# A nanobody against a Lactobacillus SocA-like Panacea domain protein

The starting design is a nanobody of 117 residues, modelled against an antitoxin SocA-like Panacea domain-containing protein from Lactobacillus.

Starting design: QLQLVESGGGLVQAGGSLRLSCTASGSTGNMGWFRQGPGKEREFVASIRSDGGRTYYVDSVKGRFTISRDNAKNTLYLQMNSLKSEDTAVYYCAAIRIYRGQPSPHWGKGTRVTVSS

Target: MAESLKTQEPIAVANFVINLANENKLSVTNLQLQKILFFLQGYTLDKYQVGIVNGSFSKWQYGPVQRNVYRTFRDNGASPITNEYSDAYFDELGQFKTQTPEMKSIDNNVRDVLKSLVLKLLRIPVWKLVDLTHKDPSWCNYKDEIMEYQASDYRNEEIESCFVNNEAELK

A model of the two together, with the target as the first chain:
């Protein structure tokens, strides 16, 4: 199938968003990044029955969060993320090596559609993205649990429905 | 500038034990121990992931050495048991610091371990 999608490492998807922002002279913060990843997940669940992010999303005070991605860029605080993440290690001789997580084995047609969606999401004010998640039943029905730090992660059907319910505003 | 300071080296008889420590001046990513014996190239000994979970060892020290870290104290440890004369070396602490996605390598000055027969 020309439009099949394989799930990807969360940091690889984050790097895709960051690189796309940089290539288009747009900025992205950690908060924006979380909402963009969440709406990408919803889109891909709806269109491909597979979420692009290999990982779950948590329900936090300011909406959905992919915990691994959040922690990776925590040092940025509220400032724009200017560099993709690169993993690093020392080899057997003590030489410093890096490895950059990248999305793999994605059809060019699918990649182009994801690019288009990310570019649109990058231009939406972050508080609008937060508001869309807060108004959705997947968040607002769990507000008490979220504020008590006891909410379960988003289910896939919740992520998909949040995207579908807001599709007109995300385009 | 991240600073790494090793301690715990010394003279020990074969079969004995030593515990090396390395204190970092700030938080770090992945860390490890390397060693350089007399007339030898520096070699990898052990490494530990930033969360303290995944560890790796060179085959010659497996079962004898244990790497660990205490992130609250920014400190890396190497417990060395059943020491052999071939473990004689200067032991170096190594750390990777990732700041805003940019990794950089850091090295300590080393601590000497001498294993006598």
């Amino acid at each position: 199938m020309a439009e099949s999608l394989k799930t990807q490492e969360p940091i690889a998807v984050a790097n895709f968003v960051i690189n796309l922002a940089n290539e288009n002279k747009l900025s992205v913060t950690n908060l924006q990044l979380q909402k963009i990843l969440f709406f990408l997940q919803g889109y891909t669940l709806d269109k491909y029955q597979v979420g692009i992010v290999n990982g779950s999303f948590s329900k936090w005070q300011y909406g959905p969060v992919q915990r691994n991605v959040y922690r990776t860029f925590r040092d940025n605080g509220a400032s724009p993320i200017t560099n993709e993440y690169s993993d690093a290690y020392f080899d057997e001789l003590g030489q410093f090596k890096t490895q950059t997580p990248e999305m793999k084995s994605i059809d060019n047609n699918v990649r182009d559609v994801l690019k288009s969606l990310v570019l649109k999401l990058l231009r939406i004010p972050v508080w609008k993205l937060v508001d869309l998640t807060h108004k959705d039943p997947s968040w607002c029905n769990y507000k008490d649990e979220i504020m008590e730090y006891q909410a379960s992660d988003y289910r896939n059907e919740e992520i998909e429905s949040c995207f579908v319910n807001n599709e007109a505003e995300l385009k | 500038q991240l600073q790494l300071v090793e301690s715990g080296g010394g003279l020990v008889q074969a079969g004995g034990s030593l515990r090396l420590s390395c204190t970092a001046s700030g938080s770090t990513g992945n860390m490890g121990w390397f060693r350089q014996g007399p007339g030898k190239e520096r070699e990898f000994v052990a490494s530990i992931r930033s969360d303290g979970g995944r560890t790796y060892y060179v085959d010659s020290v497996k079962g004898r050495f244990t790497i660990s870290r205490d992130n609250a104290k920014n400190t890396l440890y190497l417990q060395m048991n059943s020491l052999k004369s071939e473990d004689t070396a200067v032991y170096y602490c190594a750390a990777i610091r990732i700041y805003r996605g940019q990794p950089s390598p850091h090295w300590g000055k080393g601590t000497r371990v001498t294993v006598s027969s």

Every structure and every effect on binding described here is computed by a model, and none is measured. Residues are numbered sequentially along each chain, without an antibody numbering scheme.

The nanobody lays its long third loop across the target's strands. Its Ile96 lies among the target's Ala88, Tyr89, Phe90 and Phe96, while its Phe34, Ala94, Pro105 and Trp107 also gather around Phe90. Farther along the loop, the binder's Arg100 reaches Asn76 on a target helix.

## The base and tip of the long loop

The binder's Ala94 rests against the target's Phe90 at the base of the loop. What does Ala94→Gly do? The design comes out about level in the prediction, so the starting sequence remains the working design. Glycine only grazes the ring, which suggests that the alanine methyl contributes little.

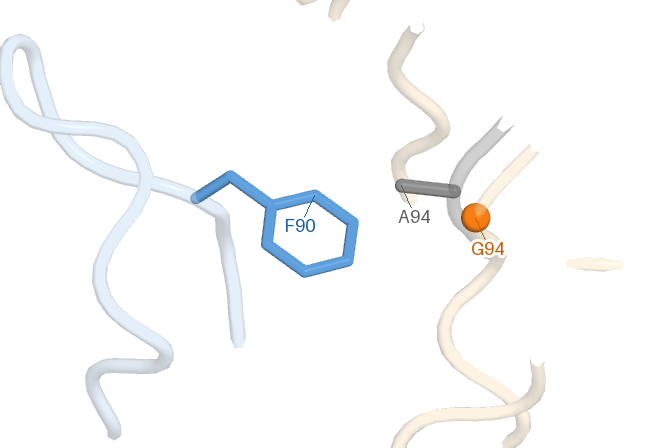
Ala94→Gly beside the target's Phe90, with the old side chain in gray, the new one in orange and target residues in blue. Dashes in these pictures mark polar contacts in a single prediction; only those that persist from model to model count as bonds in the text.

At the loop's tip, the binder's Arg100 leans on the target's Asn76. What follows from Arg100→Gly? This design is less likely to bind, by the model, and arginine stays. The model cannot place it with confidence, so there are no contacts to interpret. Losing the side chain or loosening the loop could each be responsible.

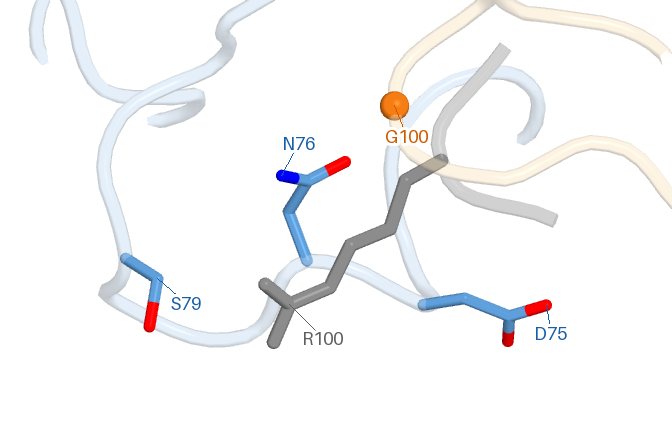
Arg100→Gly with the target's Asp75, Asn76 and Ser79.

## The target's backbone from Ser86 to Phe90

The binder's Asn30 forms a hydrogen bond to the backbone of the target's Ala88. How does Asn30→Asp fare, with a similar shape and a negative charge? It is expected to be a far stronger binder and becomes the working design.

Asp30 lies against the target's Tyr89 and Phe90 and bonds to the backbone of Phe90. Meanwhile the binder's Tyr56 replaces its Phe44 as the partner of the target's Glu92. A carboxylate is a good acceptor for a backbone NH, and that bond plausibly anchors the nanobody on the strand.

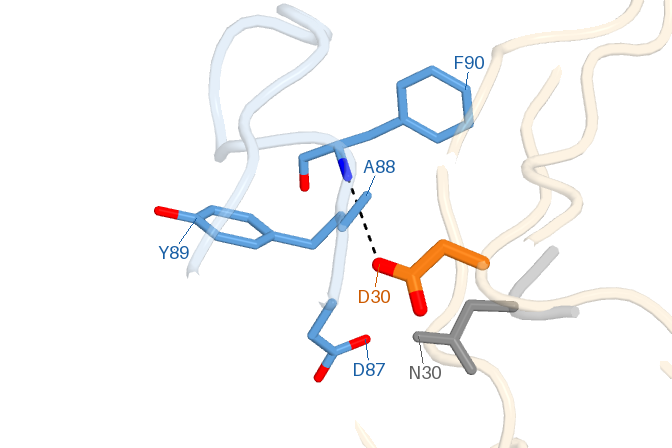
Asn30→Asp along the target's Asp87, Ala88, Tyr89 and Phe90.

The binder's Gly101 shares a backbone-to-backbone hydrogen bond with the target's Ser86. What happens with Gly101→Trp? The design falls far behind in the prediction and is set aside. Tryptophan reaches the target's Thr72 and Phe73 and bonds to Asn76, but the binder's Ile98 leaves the target's Tyr85, and Arg100 loses its hold on the target's Asp75. Making room for the ring appears to displace its neighbours in the loop.

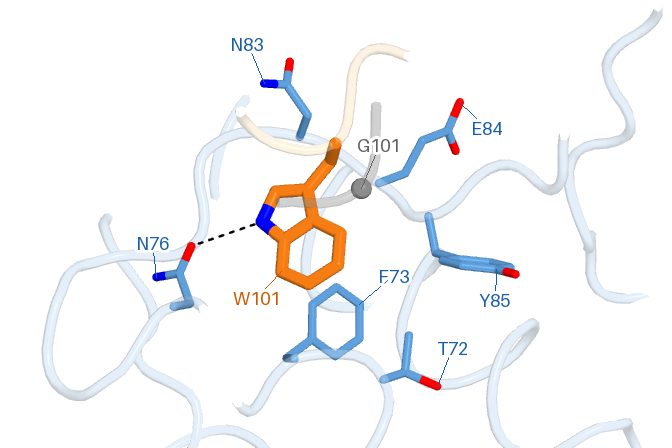
Gly101→Trp among the target's Thr72, Phe73, Asn76 and Tyr85.

The binder's Asp30 touches the target's Tyr89 and Phe90 and bonds to the latter's backbone. What about Asp30→Ser? This substitution is expected to reduce affinity sharply, so aspartate is kept. Serine retains only the Tyr89 contact. The binder's Ser47 now meets Phe90 and bonds to its backbone, and the binder's Phe44 returns to the target's Glu92, apparently without compensating. Short and neutral, serine probably cannot supply the same anchor.

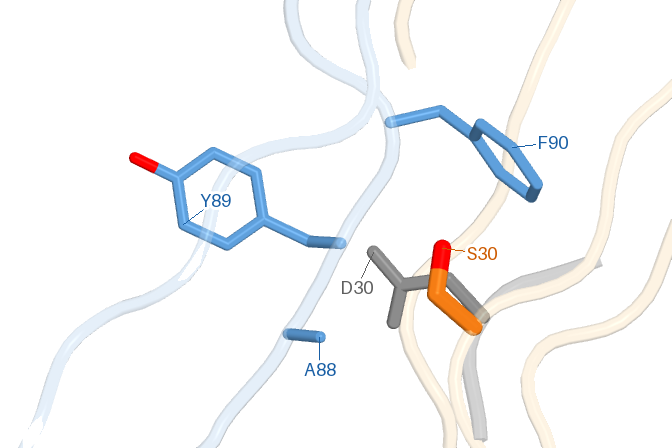
Asp30→Ser beside the target's Ala88, Tyr89 and Phe90.

## The hairpin from Phe90 to Phe96

In the working design, the binder's Pro105 touches the target's Phe96. Where does Pro105→Leu lead? It comes out ahead in the prediction and is carried forward with Asp30.

Leucine spans both Phe90 and Phe96. Around it, the binder's Ser47 gains contact with Phe90 as Ala94 loses it, and the binder's Pro103 shifts from Phe96 to the target's Thr98. The larger hydrophobic side chain probably covers this aromatic surface more fully.

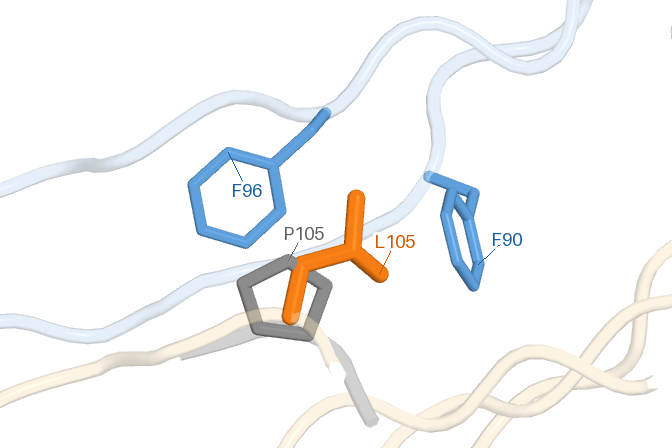
Pro105→Leu with the target's Phe90 and Phe96.

The binder's Tyr56 sits against the target's Glu92 in the hairpin turn. What is the effect of Tyr56→Phe, which removes the hydroxyl? Expected affinity is essentially unchanged, and tyrosine stays. Phenylalanine makes the same contact, so the ring seems to be enough.

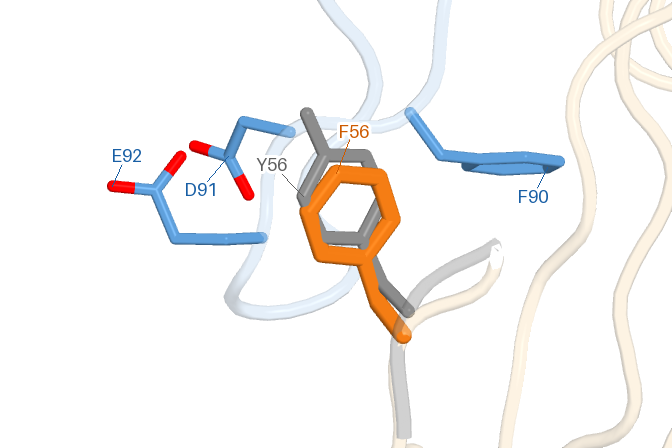
Tyr56→Phe near the target's Phe90, Asp91 and Glu92.

## The helix at Asp75 and Asn76

The binder's Arg100 now lies along the target's Asp75 and Asn76, with hydrogen bonds to Asp75 that involve the backbone of each partner. How does Arg100→Asn compare? The model expects a weaker binder, and the substitution is dropped. Asparagine bonds to Asn76 but gives up Asp75, perhaps because a short polar side chain cannot cover the same stretch of helix.

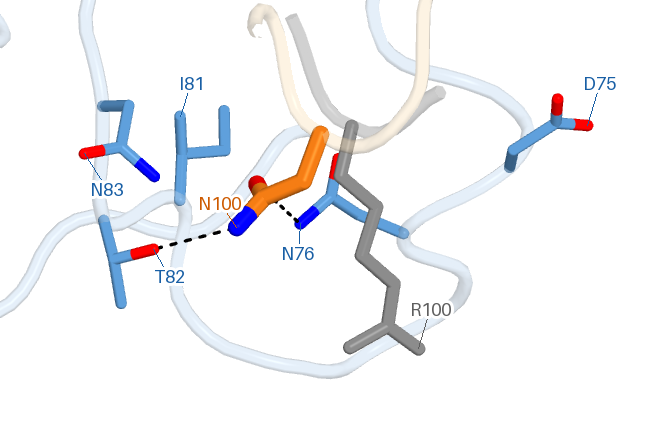
Arg100→Asn with the target's Asp75, Asn76 and Asn83.

Next door, the binder's Gly101 still pairs with the backbone of the target's Ser86. What does Gly101→Tyr bring? The design is far less likely to bind, by the model, so glycine remains.

Tyrosine keeps the Ser86 bond, touches the target's Phe73, Asn76 and Tyr85, and forms hydrogen bonds with Phe73 and Asn76. The binder's Gln102 and Pro103 gain contacts too. However, its Tyr99 and Arg100 lose contacts with the target's Asp75. Both aromatic substitutions at 101 disturb the grip on Asp75, which suggests that this grip matters more than the added contacts.

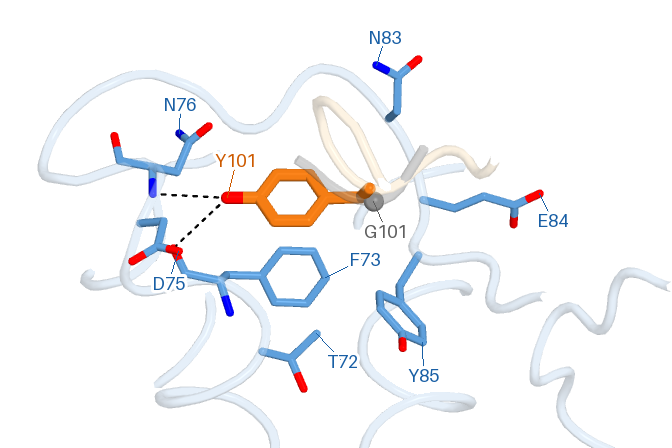
Gly101→Tyr among the target's Phe73, Asp75, Asn76 and Tyr85.

## Side chains facing the strand and the helix

With Leu105 in place, the binder's Asp30 still meets the target's Tyr89 and Phe90 and bonds to the Phe90 backbone. What does the reversal Asp30→Asn do in this setting? It comes out behind in the prediction, and Asp30 is retained. Asparagine only brushes the target's Ala88, Tyr89 and Phe90, without the hydrogen bond. Since the two side chains are nearly the same size, the carboxylate is the likely difference.

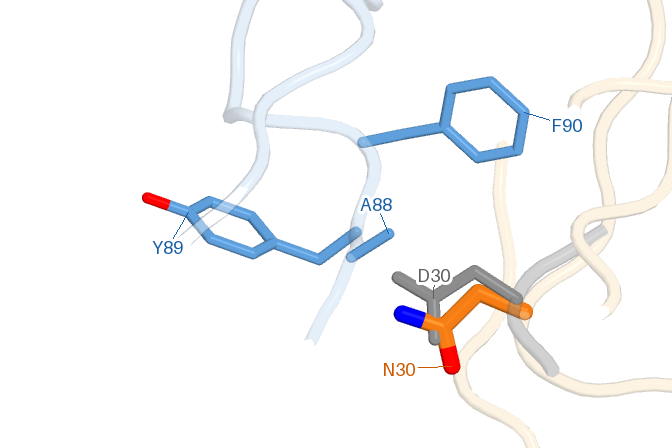
Asp30→Asn beside the target's Ala88, Tyr89 and Phe90.

The binder's Arg100 covers the target's Asp75 and Asn76 and bonds to Asp75. What should we expect from Arg100→Leu? The model finds it about as likely to bind, and the working design keeps arginine. Leucine touches both helix residues without charge or hydrogen bonds. Taken with glycine and asparagine, this suggests that the position needs enough aliphatic bulk to lie along the helix, and that positive charge is optional.

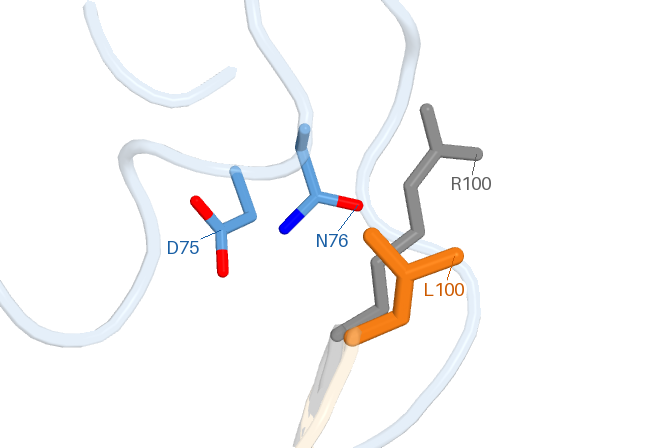
Arg100→Leu with the target's Asp75 and Asn76.

The binder's Arg49 rests on the target's Tyr89 and bonds to the backbone of Phe90. What comes of Arg49→Ser? Predicted binding stays about the same, and Arg49 remains. Serine has no consistent contact with the target, while the binder's Tyr56 picks up the target's Asp91. Either that gain compensates or the arginine's contacts contribute little.

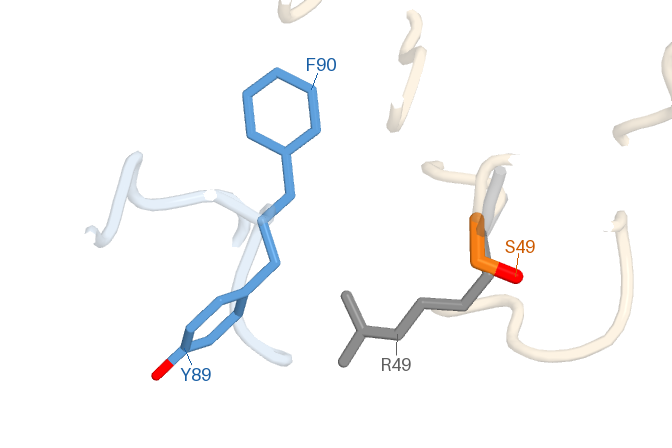
Arg49→Ser near the target's Tyr89 and Phe90.

## The long loop's footprint from Asn83 to Thr98

The binder's Ile96 nestles among the target's Ala88, Tyr89, Phe90 and Phe96. How does Ile96→Met, one hydrophobic residue for another, turn out? It is expected to be a much weaker binder, so isoleucine stays. Methionine touches the same residues, and only the contact between the binder's Pro103 and Ala88 disappears. That hardly explains so large an effect, though the stiff, branched isoleucine may fit in a way that flexible methionine cannot.

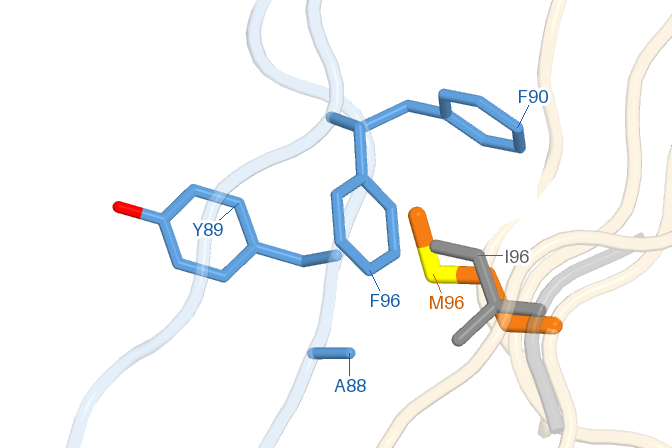
Ile96→Met among the target's Ala88, Tyr89, Phe90 and Phe96.

The binder's Gln102 lies against Asn83 in a target loop. What does Gln102→Lys change? The substitution is expected to enhance affinity, and it joins the working design. Lysine keeps the Asn83 contact, and the backbone of the binder's Arg100 gains a hydrogen bond to that same residue. A positive charge may also suit the target's nearby Glu84, although no direct contact with it appears.

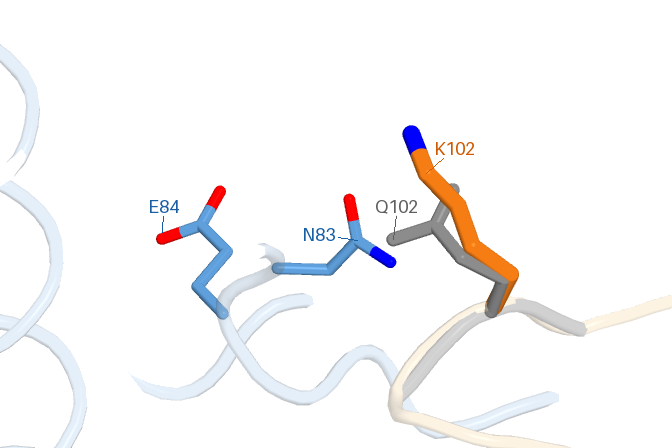
Gln102→Lys beside the target's Asn83 and Glu84.

The binder's Pro103 touches the target's Ser86, Ala88 and Thr98. What results from Pro103→Ile? The design comes out behind in the prediction, and proline is kept.

Isoleucine holds those contacts and adds the target's Phe96, while the binder's Tyr56 gains the target's Asp91. Yet the binder loses the bonds from its Asp30 to Phe90 and from its Gly101 to Ser86, along with its Lys102 contact with Asn83. Proline's rigid ring probably holds the loop in a shape that supports these interactions.

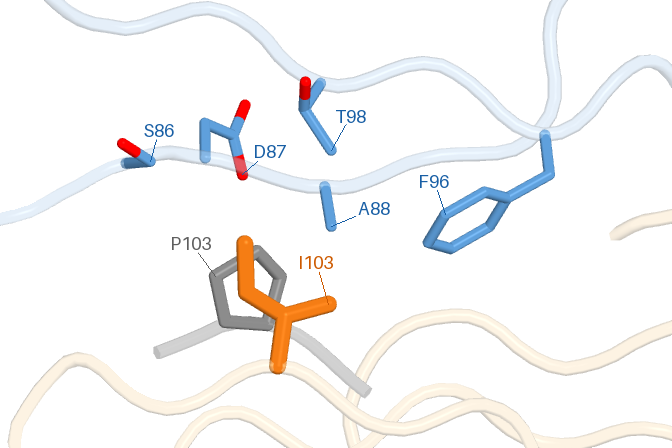
Pro103→Ile with the target's Ser86, Ala88, Phe96 and Thr98.

## The whole interface

The best design overall carries Asn30→Asp + Gln102→Lys + Pro105→Leu. By the model, it is far more likely to bind than the starting design, and its interface is predicted with confidence.

Final design: QLQLVESGGGLVQAGGSLRLSCTASGSTGDMGWFRQGPGKEREFVASIRSDGGRTYYVDSVKGRFTISRDNAKNTLYLQMNSLKSEDTAVYYCAAIRIYRGKPSLHWGKGTRVTVSS

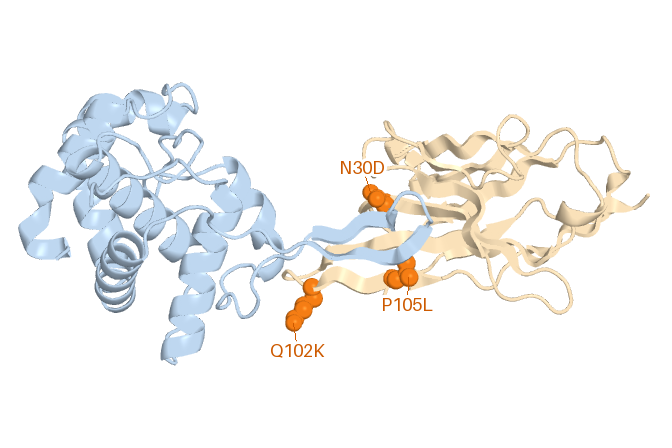
The final complex, with the target in pale blue, the binder in pale orange and the side chains that differ from the start as orange spheres.

The predictions favor a binder that holds the target's strands and the neighbouring helix together. On the strands, they favor aspartate at binder position 30 to engage the Phe90 backbone, with isoleucine at 96 and leucine at 105 covering the target's Phe90 and Phe96. Toward the helix and its adjoining loop, they favor aliphatic bulk at binder position 100, from arginine or leucine, followed by glycine at 101, lysine at 102 and proline at 103. Binder positions 49, 56 and 94 each tolerate the one substitution tried there.

The predictions argue against serine or asparagine at 30, methionine at 96, glycine or asparagine at 100, large aromatic rings at 101 and isoleucine at 103. In the long loop especially, they disfavor side chains that gain contacts for themselves while their neighbours lose hold of the target.